The surface this binder covers, on a bacterial nucleotidyltransferase domain-containing protein, spans a helix, a neighbouring strand and the segments around them.

The target's sequence is: MDKLKRAIECIKKYNPEKIILFSSYACGEIDEYSNMNFVVIKRTDKRFLERLIEVVKFIDNDLGHVNIFVYTPEEFEDMIKTANPFILQALKEGKVVYELEKENQNTVK

The starting design, a helical minibinder of 78 residues, is: MSEALKILLALIFALQQMVKFGMFSEDDVKEAVKYLKKLRKEIDDEEEKEEVKKELRKLVEVFKKYGKDPSEFEALLQ

Modelled complex:
């Protein structure tokens, strides 16, 4: 099963801070359509739909349905703090499949 | 699949989740409709055209389920 790994590698080309896989696929269920759903954490000043269009262009065309939501780290943390139901469901059902290490972020004090 | 279809399906799914979780913005909807219209013109394959119609019908039903006005997407199905 290499479609999931390929999708993650495509999204990594966008240079995100974190990729979270969620959906029935993440929970081990298989449906007829490859319902790969990702929350991608990326520092950007682009508007929400612009981010979506930008990241989806990195996905190889033969990978089928890949659904992606892009939030900044600040948006993601705020959604968690405010118990945003979409993010809570994504965290409950999903798993982190890629994350930059803190040392690579060059944020030493 | 064509690049246009790939982007269209991602937009449709994003709209469904925005409606489901109350992250709805009318400006985002209007912007998405403009992208959907533009990208649909790039699709020549009949199977892909039918897939777009199928997914738009699902989107309309999600809008109705959550009490949101589906009219801009219903117009795309005309």
């Amino acid at each position: 099963m290499d479609k999931l790994k390929r999708a993650i590698e495509c999204i990594k080309k966008y240079n995100p801070e974190k990729i979270i896989l969620f959906s029935s696929y993440a929970c081990g269920e298989i449906d007829e359509y490859s319902n790969m759903n990702f929350v991608v954490i990326k520092r950007t000043d682009k508007r929400f739909l612009e981010r979506l269009i930008e990241v989806v262009k990195f996905i190889d065309n033969d990978l089928g349905h890949v659904n992606i939501f892009v939030y900044t780290p600040e948006e993601f943390e705020d959604m968690i703090k405010t118990a945003n139901p979409f993010i809570l469901q994504a965290l409950k059902e999903g798993k982190v499949v890629y994350e930059l290490e803190k040392e690579n972020q060059n944020t030493v004090k | 699949m064509s690049e246009a279809l790939k982007i269209l399906l991602a937009l449709i799914f994003a709209l469904q989740q925005m409606v489901k979780f109350g992250m709805f913005s009318e400006d985002d909807v209007k912007e998405a409709v403009k992208y959907l219209k533009k990208l649909r013109k790039e699709i020549d394959d009949e199977e892909e055209k039918e897939e777009v119609k199928k997914e738009l019908r699902k989107l309309v039903e999600v809008f109705k389920k959550y009490g949101k006005d589906p009219s801009e997407f219903e117009a795309l199905l005309q």

All structures and outcomes here are computed, with no experiment behind any verdict. Each variant is compared with its parent, the best design so far, and only improvements are carried forward. Replaced residues belong to the binder, and the residues they touch belong to the target.

Binder K6 hydrogen-bonds to target N61 and the backbone of V56 and I59, while E31 forms a salt bridge with R47. Is the predicted effect of K6->Y with E31->W on affinity positive, negative, or null? Null. Y6 bonds to the G64 backbone instead, and W31 lies across R47, L49, E50 and I53. The new contacts may offset the lost ones.

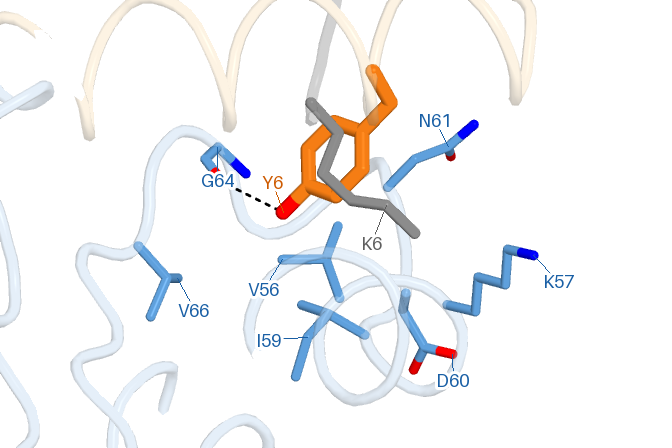
K6->Y near target V56, I59, N61 and G64, with the old side chain gray, the new one orange and target residues blue. Throughout, dashed lines are the polar contacts of just the one model drawn; the text counts only contacts that most of the models share.

On the first helix, A14 and Q17 both touch target F69. Is a variant with A14->V and Q17->I expected to keep, gain or lose binding? Likely to gain a great deal, and it becomes the parent. V14 reaches F48, L52 and F69, while I17 meets C27, I30, F69 and F86. Branched nonpolar side chains probably fill this hydrophobic patch better, though their separate shares are unknown.

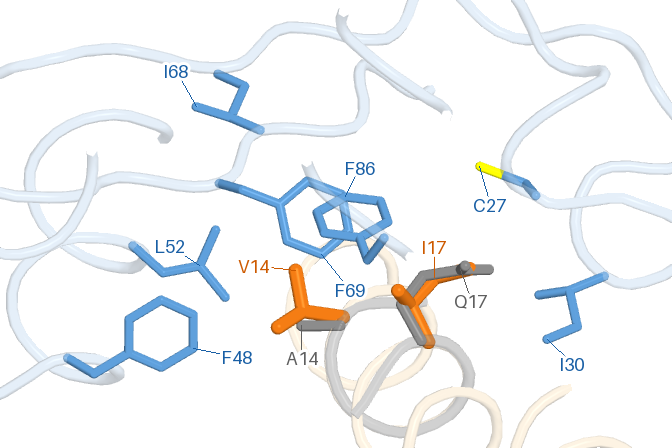
A14->V and Q17->I among target C27, F48, L52, F69 and F86.

K6 makes its hydrogen bonds, and K65 pairs with target E29. Would you estimate that K6->R with K65->Y improves, impairs, or maintains binding? Likely impairs. R6 retains the hydrogen bonds but loses packing against V56 and I59, and Y65 has no steady partner. Either loss could be responsible.

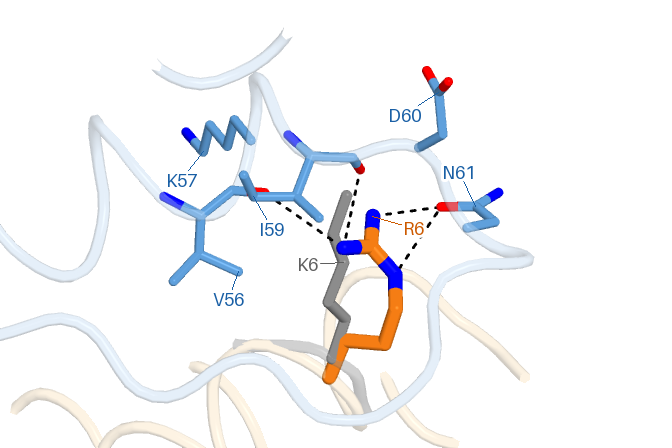
K6->R beside target V56, I59 and N61.

F13 touches target C27, I30, D31, N67 and F69, while K6 bonds to V56, I59 and N61. Is the computed effect of K6->Y with F13->M on affinity positive, negative, or null? Null. Y6 again finds the G64 backbone, and M13 only grazes N35 and N67. The ring at position 13 may matter less than its contacts suggest.

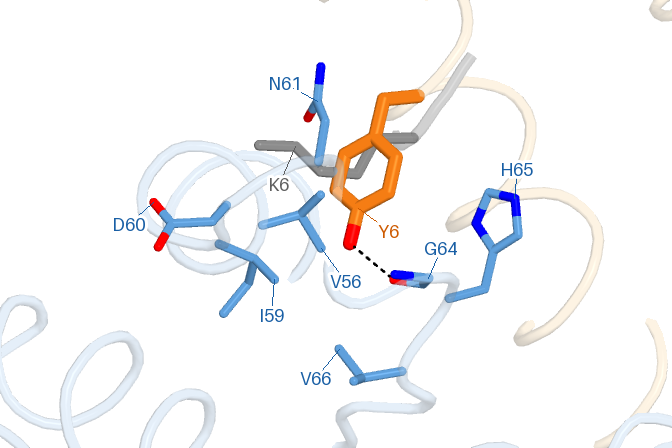
K6->Y beside target V56, N61 and G64.

M1 contacts target N61 and G64, and L11 rests against L49 and L52. Should we expect M1->S with L11->I to keep, gain or lose binding? Likely to gain, and both are carried forward. S1 makes no lasting contact, while I11 shifts to I53. Isoleucine may fit the target helix better, but the contacts do not clearly explain the gain.

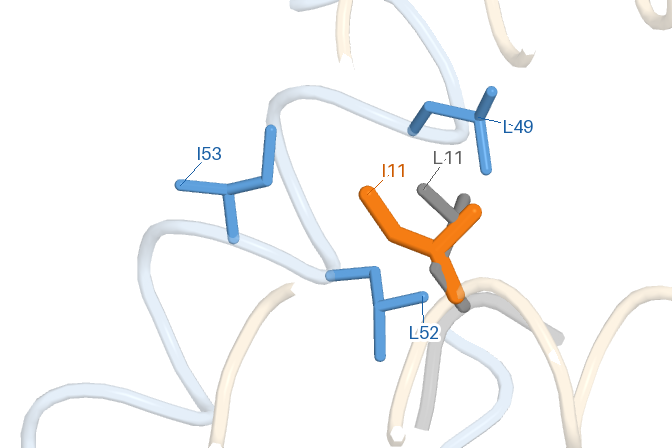
L11->I facing target L49, L52 and I53.

In this parent F13 leans on target H65, and L36 has no steady partner. Is F13->S with L36->V predicted to improve, impair, or maintain binding? Likely to maintain it. S13 hydrogen-bonds to N67, perhaps compensating for the missing ring, and V36 stays off the interface.

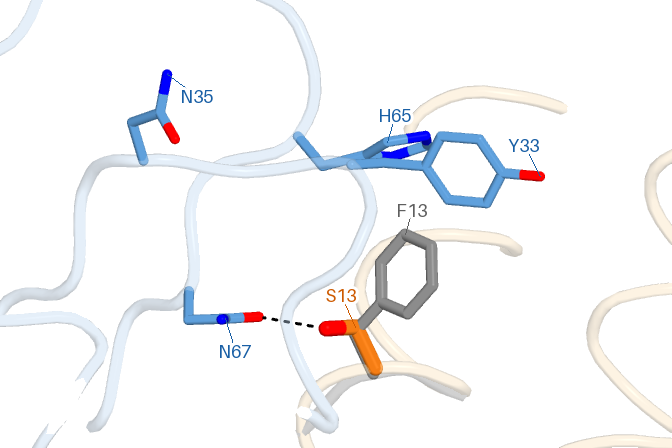
F13->S near target H65 and N67.

I11 touches target I53, M18 touches F48, and A32 just brushes L49. Is the modelled effect of I11->L, M18->I and A32->L on affinity positive, negative, or null? Strongly negative. L11 moves to L52 and L32 meets L49, but I18 loses F48. Methionine's reach to that ring may be important, although undoing the isoleucine at position 11 could also contribute.

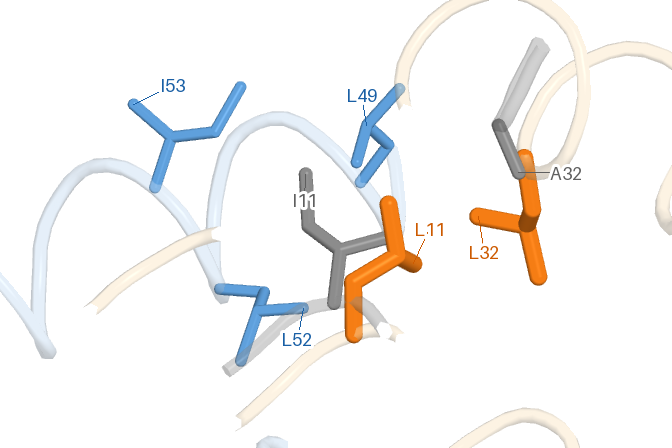
I11->L and A32->L beside target L49, L52 and I53.

K6 bonds to target V56, I59 and N61, L9 skims H65, and K58 hydrogen-bonds to Y33. Is a variant with K6->A, L9->I and K58->P expected to keep, gain or lose binding? Likely to lose. I9 settles against H65, but both lysines' hydrogen bonds disappear. That loss may explain the result, as may a proline disturbing the binder's third helix.

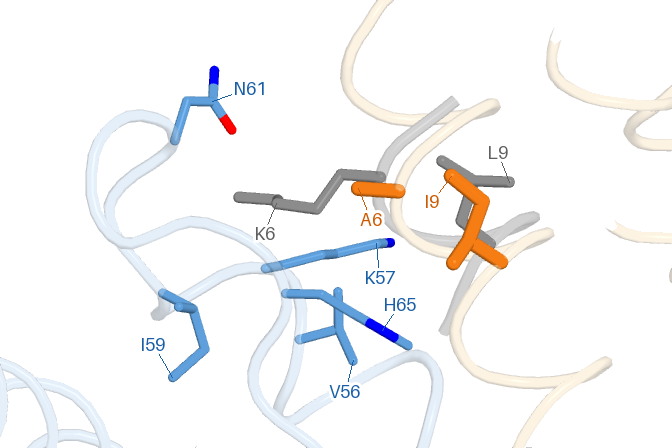
K6->A and L9->I near target V56, N61 and H65.

F13 contacts target H65, and A32 lies just within reach of L49. Would you estimate that F13->S with A32->F improves, impairs, or maintains binding? Likely maintains. S13 again bonds to N67, and F32 covers F48 and L49. The added hydrophobic contact brings no evident net benefit.

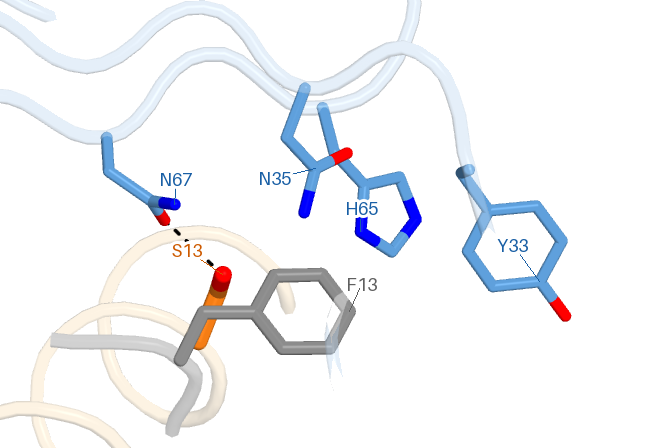
F13->S with target Y33, N35, H65 and N67.

A10 sits against target V56, F13 against H65, and Y66 against I30. Is the predicted effect of A10->D, F13->Y and Y66->P on affinity positive, negative, or null? Negative, by a wide margin. D10 bonds to H65 and the V66 backbone, Y13 touches Y33 and H65, and P66 loses contact. Binder K6 also gives up its bonds to V56 and I59. A charge at a nonpolar site may shift the first helix, while proline may distort the third.

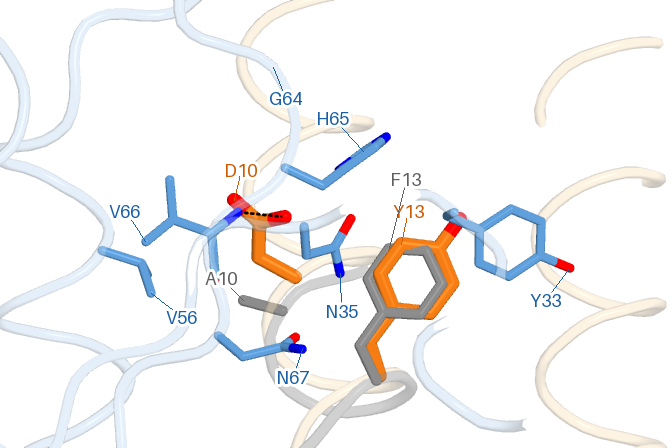
A10->D and F13->Y near target Y33, V56, H65 and V66.

V14 nestles among target F48, L52 and F69, while K20 bonds to the C27 backbone and touches I30. Should we expect V14->I with K20->I to keep, gain or lose binding? Likely to lose. I14 has the same partners as valine, and I20 only grazes A26 and I30. Crowding at position 14 or the lost hydrogen bond could be the cause.

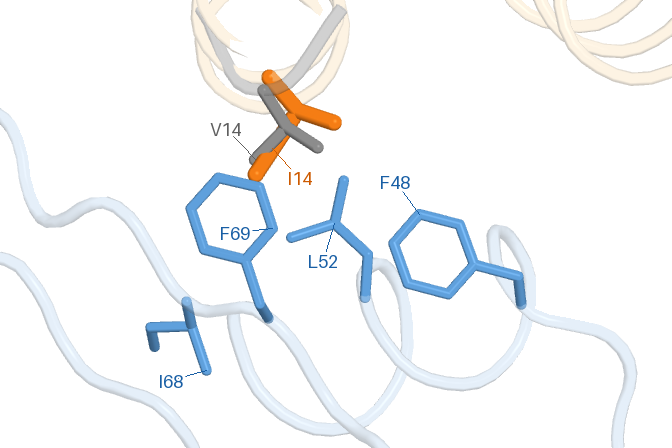
V14->I among target F48, L52, I68 and F69.

With V14 in that same pocket and K20 bonded to target C27, is V14->A with K20->L predicted to improve, impair, or maintain binding? Likely to impair it severely. A14 scarcely reaches L52 and F69, and L20 makes only faint contacts. The previous variant also loses the lysine's bond yet suffers less, which points to an underfilled pocket here.

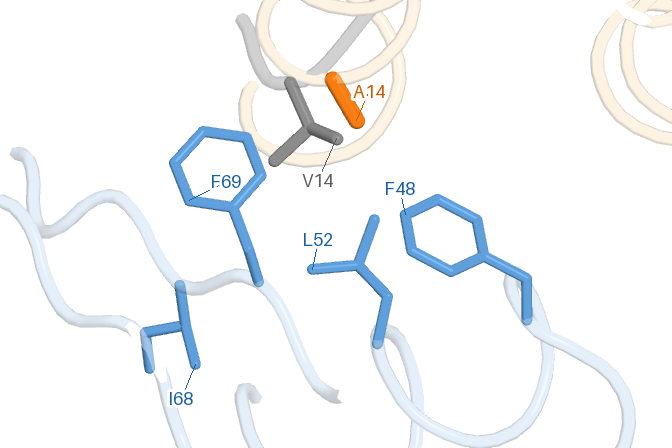
V14->A facing target F48, L52 and F69.

F13 touches target H65, D28 brushes L49, and E31 contacts L49 while pairing with R47. Is the computed effect of F13->S, D28->L and E31->D on affinity positive, negative, or null? Positive, and all three enter the parent. S13 bonds to N67, L28 rests on L49, and D31 preserves the salt bridge. Since earlier variants containing F13->S are neutral, the gain plausibly comes from the second helix, where leucine offers L49 a nonpolar neighbour, though no replacement is tested alone.

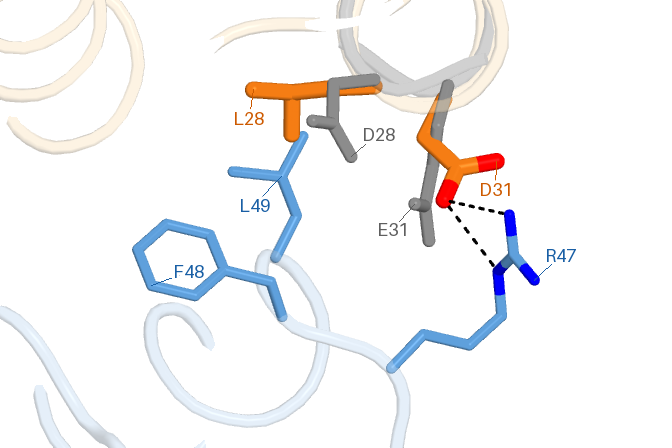
D28->L and E31->D beside target R47, F48 and L49.

A10 touches target V56, and M23, in a binder loop, touches F86. Is a variant with A10->F and M23->Y expected to keep, gain or lose binding? Likely to lose heavily. F10 contacts L52, V55, V56, N67 and I68, while Y23 leaves F86 for M79 and N84. Binder I7 and F21 lose contacts too, suggesting that one or both new rings disturb the fit.

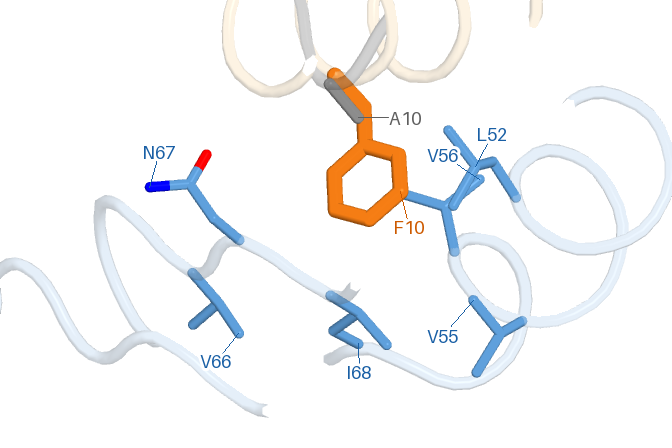
A10->F among target L52, V55, V56, N67 and I68.

F21 lies against target P85 and F86, and D27 hardly reaches R47. Would you estimate that F21->Y with D27->Q improves, impairs, or maintains binding? Likely maintains. Y21 keeps both ring contacts and bonds to the A26 backbone, while Q27 meets R47. The new hydrogen bond may merely repay the cost of taking the hydroxyl out of water.

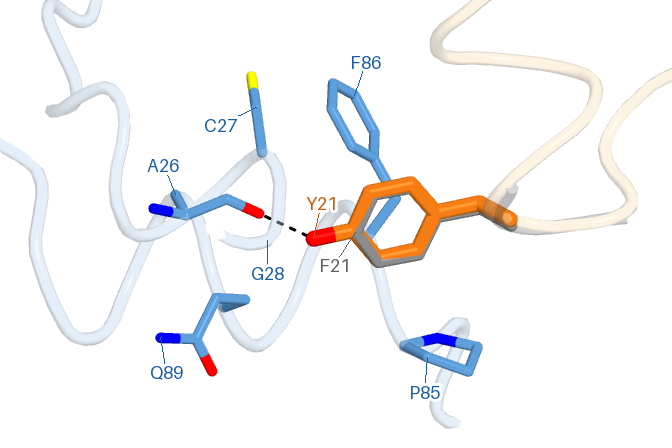
F21->Y near target A26, P85 and F86.

V14 contacts target F48, L52 and F69, whereas Q16 and V62 have no steady partners. Is the modelled effect of V14->W, Q16->I and V62->I on affinity positive, negative, or null? Strongly negative. W14 adds L49 and a bond to the I68 backbone, but binder L28 loses L49, and neither isoleucine engages the target. Tryptophan is probably too large, though the other replacements could affect the fold.

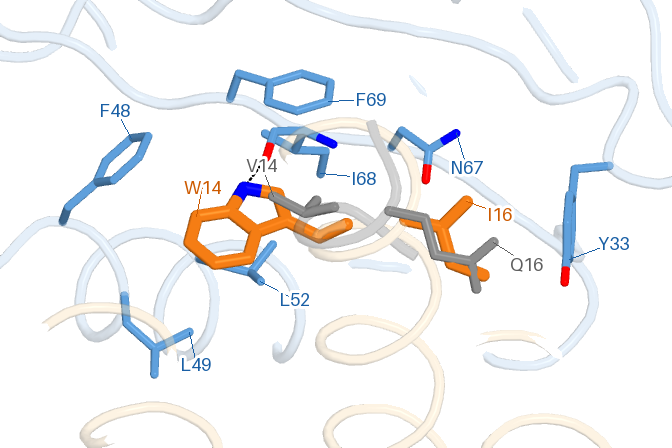
V14->W and Q16->I with target F48, L49, L52, I68 and F69.

S13 hydrogen-bonds to target N67, and K20 to the C27 backbone. Should we expect S13->D with K20->E to keep, gain or lose binding? Likely to keep it. D13 bonds to H65 instead, and E20 has no stable contact. The lysine's bond seems dispensable, which makes position 14 the likelier source of the losses when V14 and K20 change together.

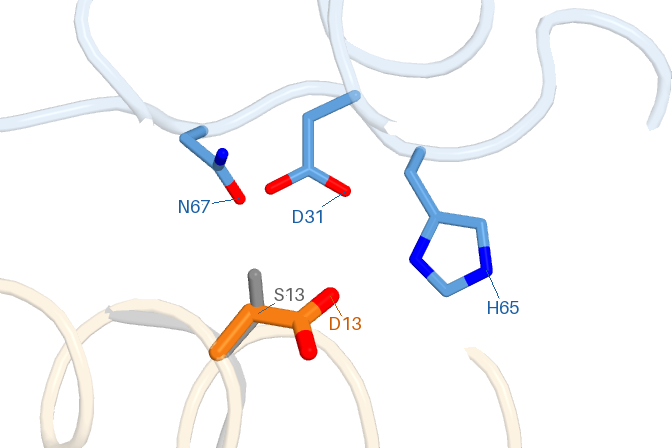
S13->D near target D31, H65 and N67.

The best design carries M1->S, L11->I, F13->S, A14->V, Q17->I, D28->L and E31->D. It is predicted to bind far better than the start, with a confidently modelled interface.

Its sequence is: SSEALKILLAIISVLQIMVKFGMFSEDLVKDAVKYLKKLRKEIDDEEEKEEVKKELRKLVEVFKKYGKDPSEFEALLQ

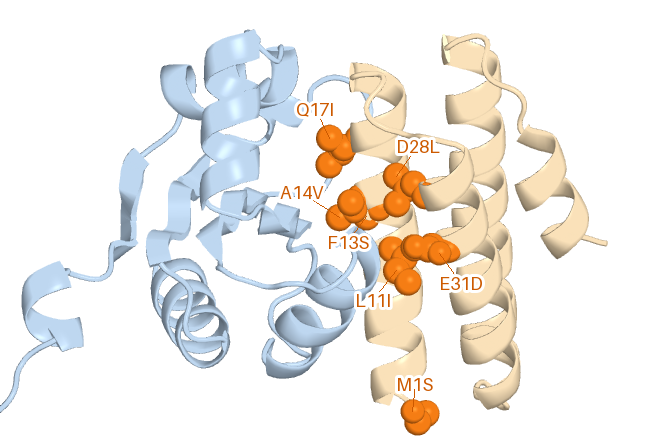
The final complex, with the target pale blue, the binder pale orange and side chains that differ from the start as orange spheres.

The predictions favor a first helix that lays moderately sized nonpolar side chains on target F48, L52, F69 and F86. Binder V14 and I17 form this centre, and variants with smaller or larger residues at position 14 fare worse. Around it, the favored design has M18 on target F48, I11 on I53, a small A10 against V56, and both M23 and an aromatic residue 21 on F86. Its second helix offers leucine at 28 to target L49 and a short acid at 31 to R47.

At the edges, binder position 6 suits a long side chain that both packs and hydrogen-bonds to the target backbone, as lysine and tyrosine do, while positions 13 and 20 appear tolerant. Because the replacements come in groups, the cautions are inferences: the predictions disfavor charge or bulk at 10, loss of the methionine contacts at 18 and 23, and proline in the third helix.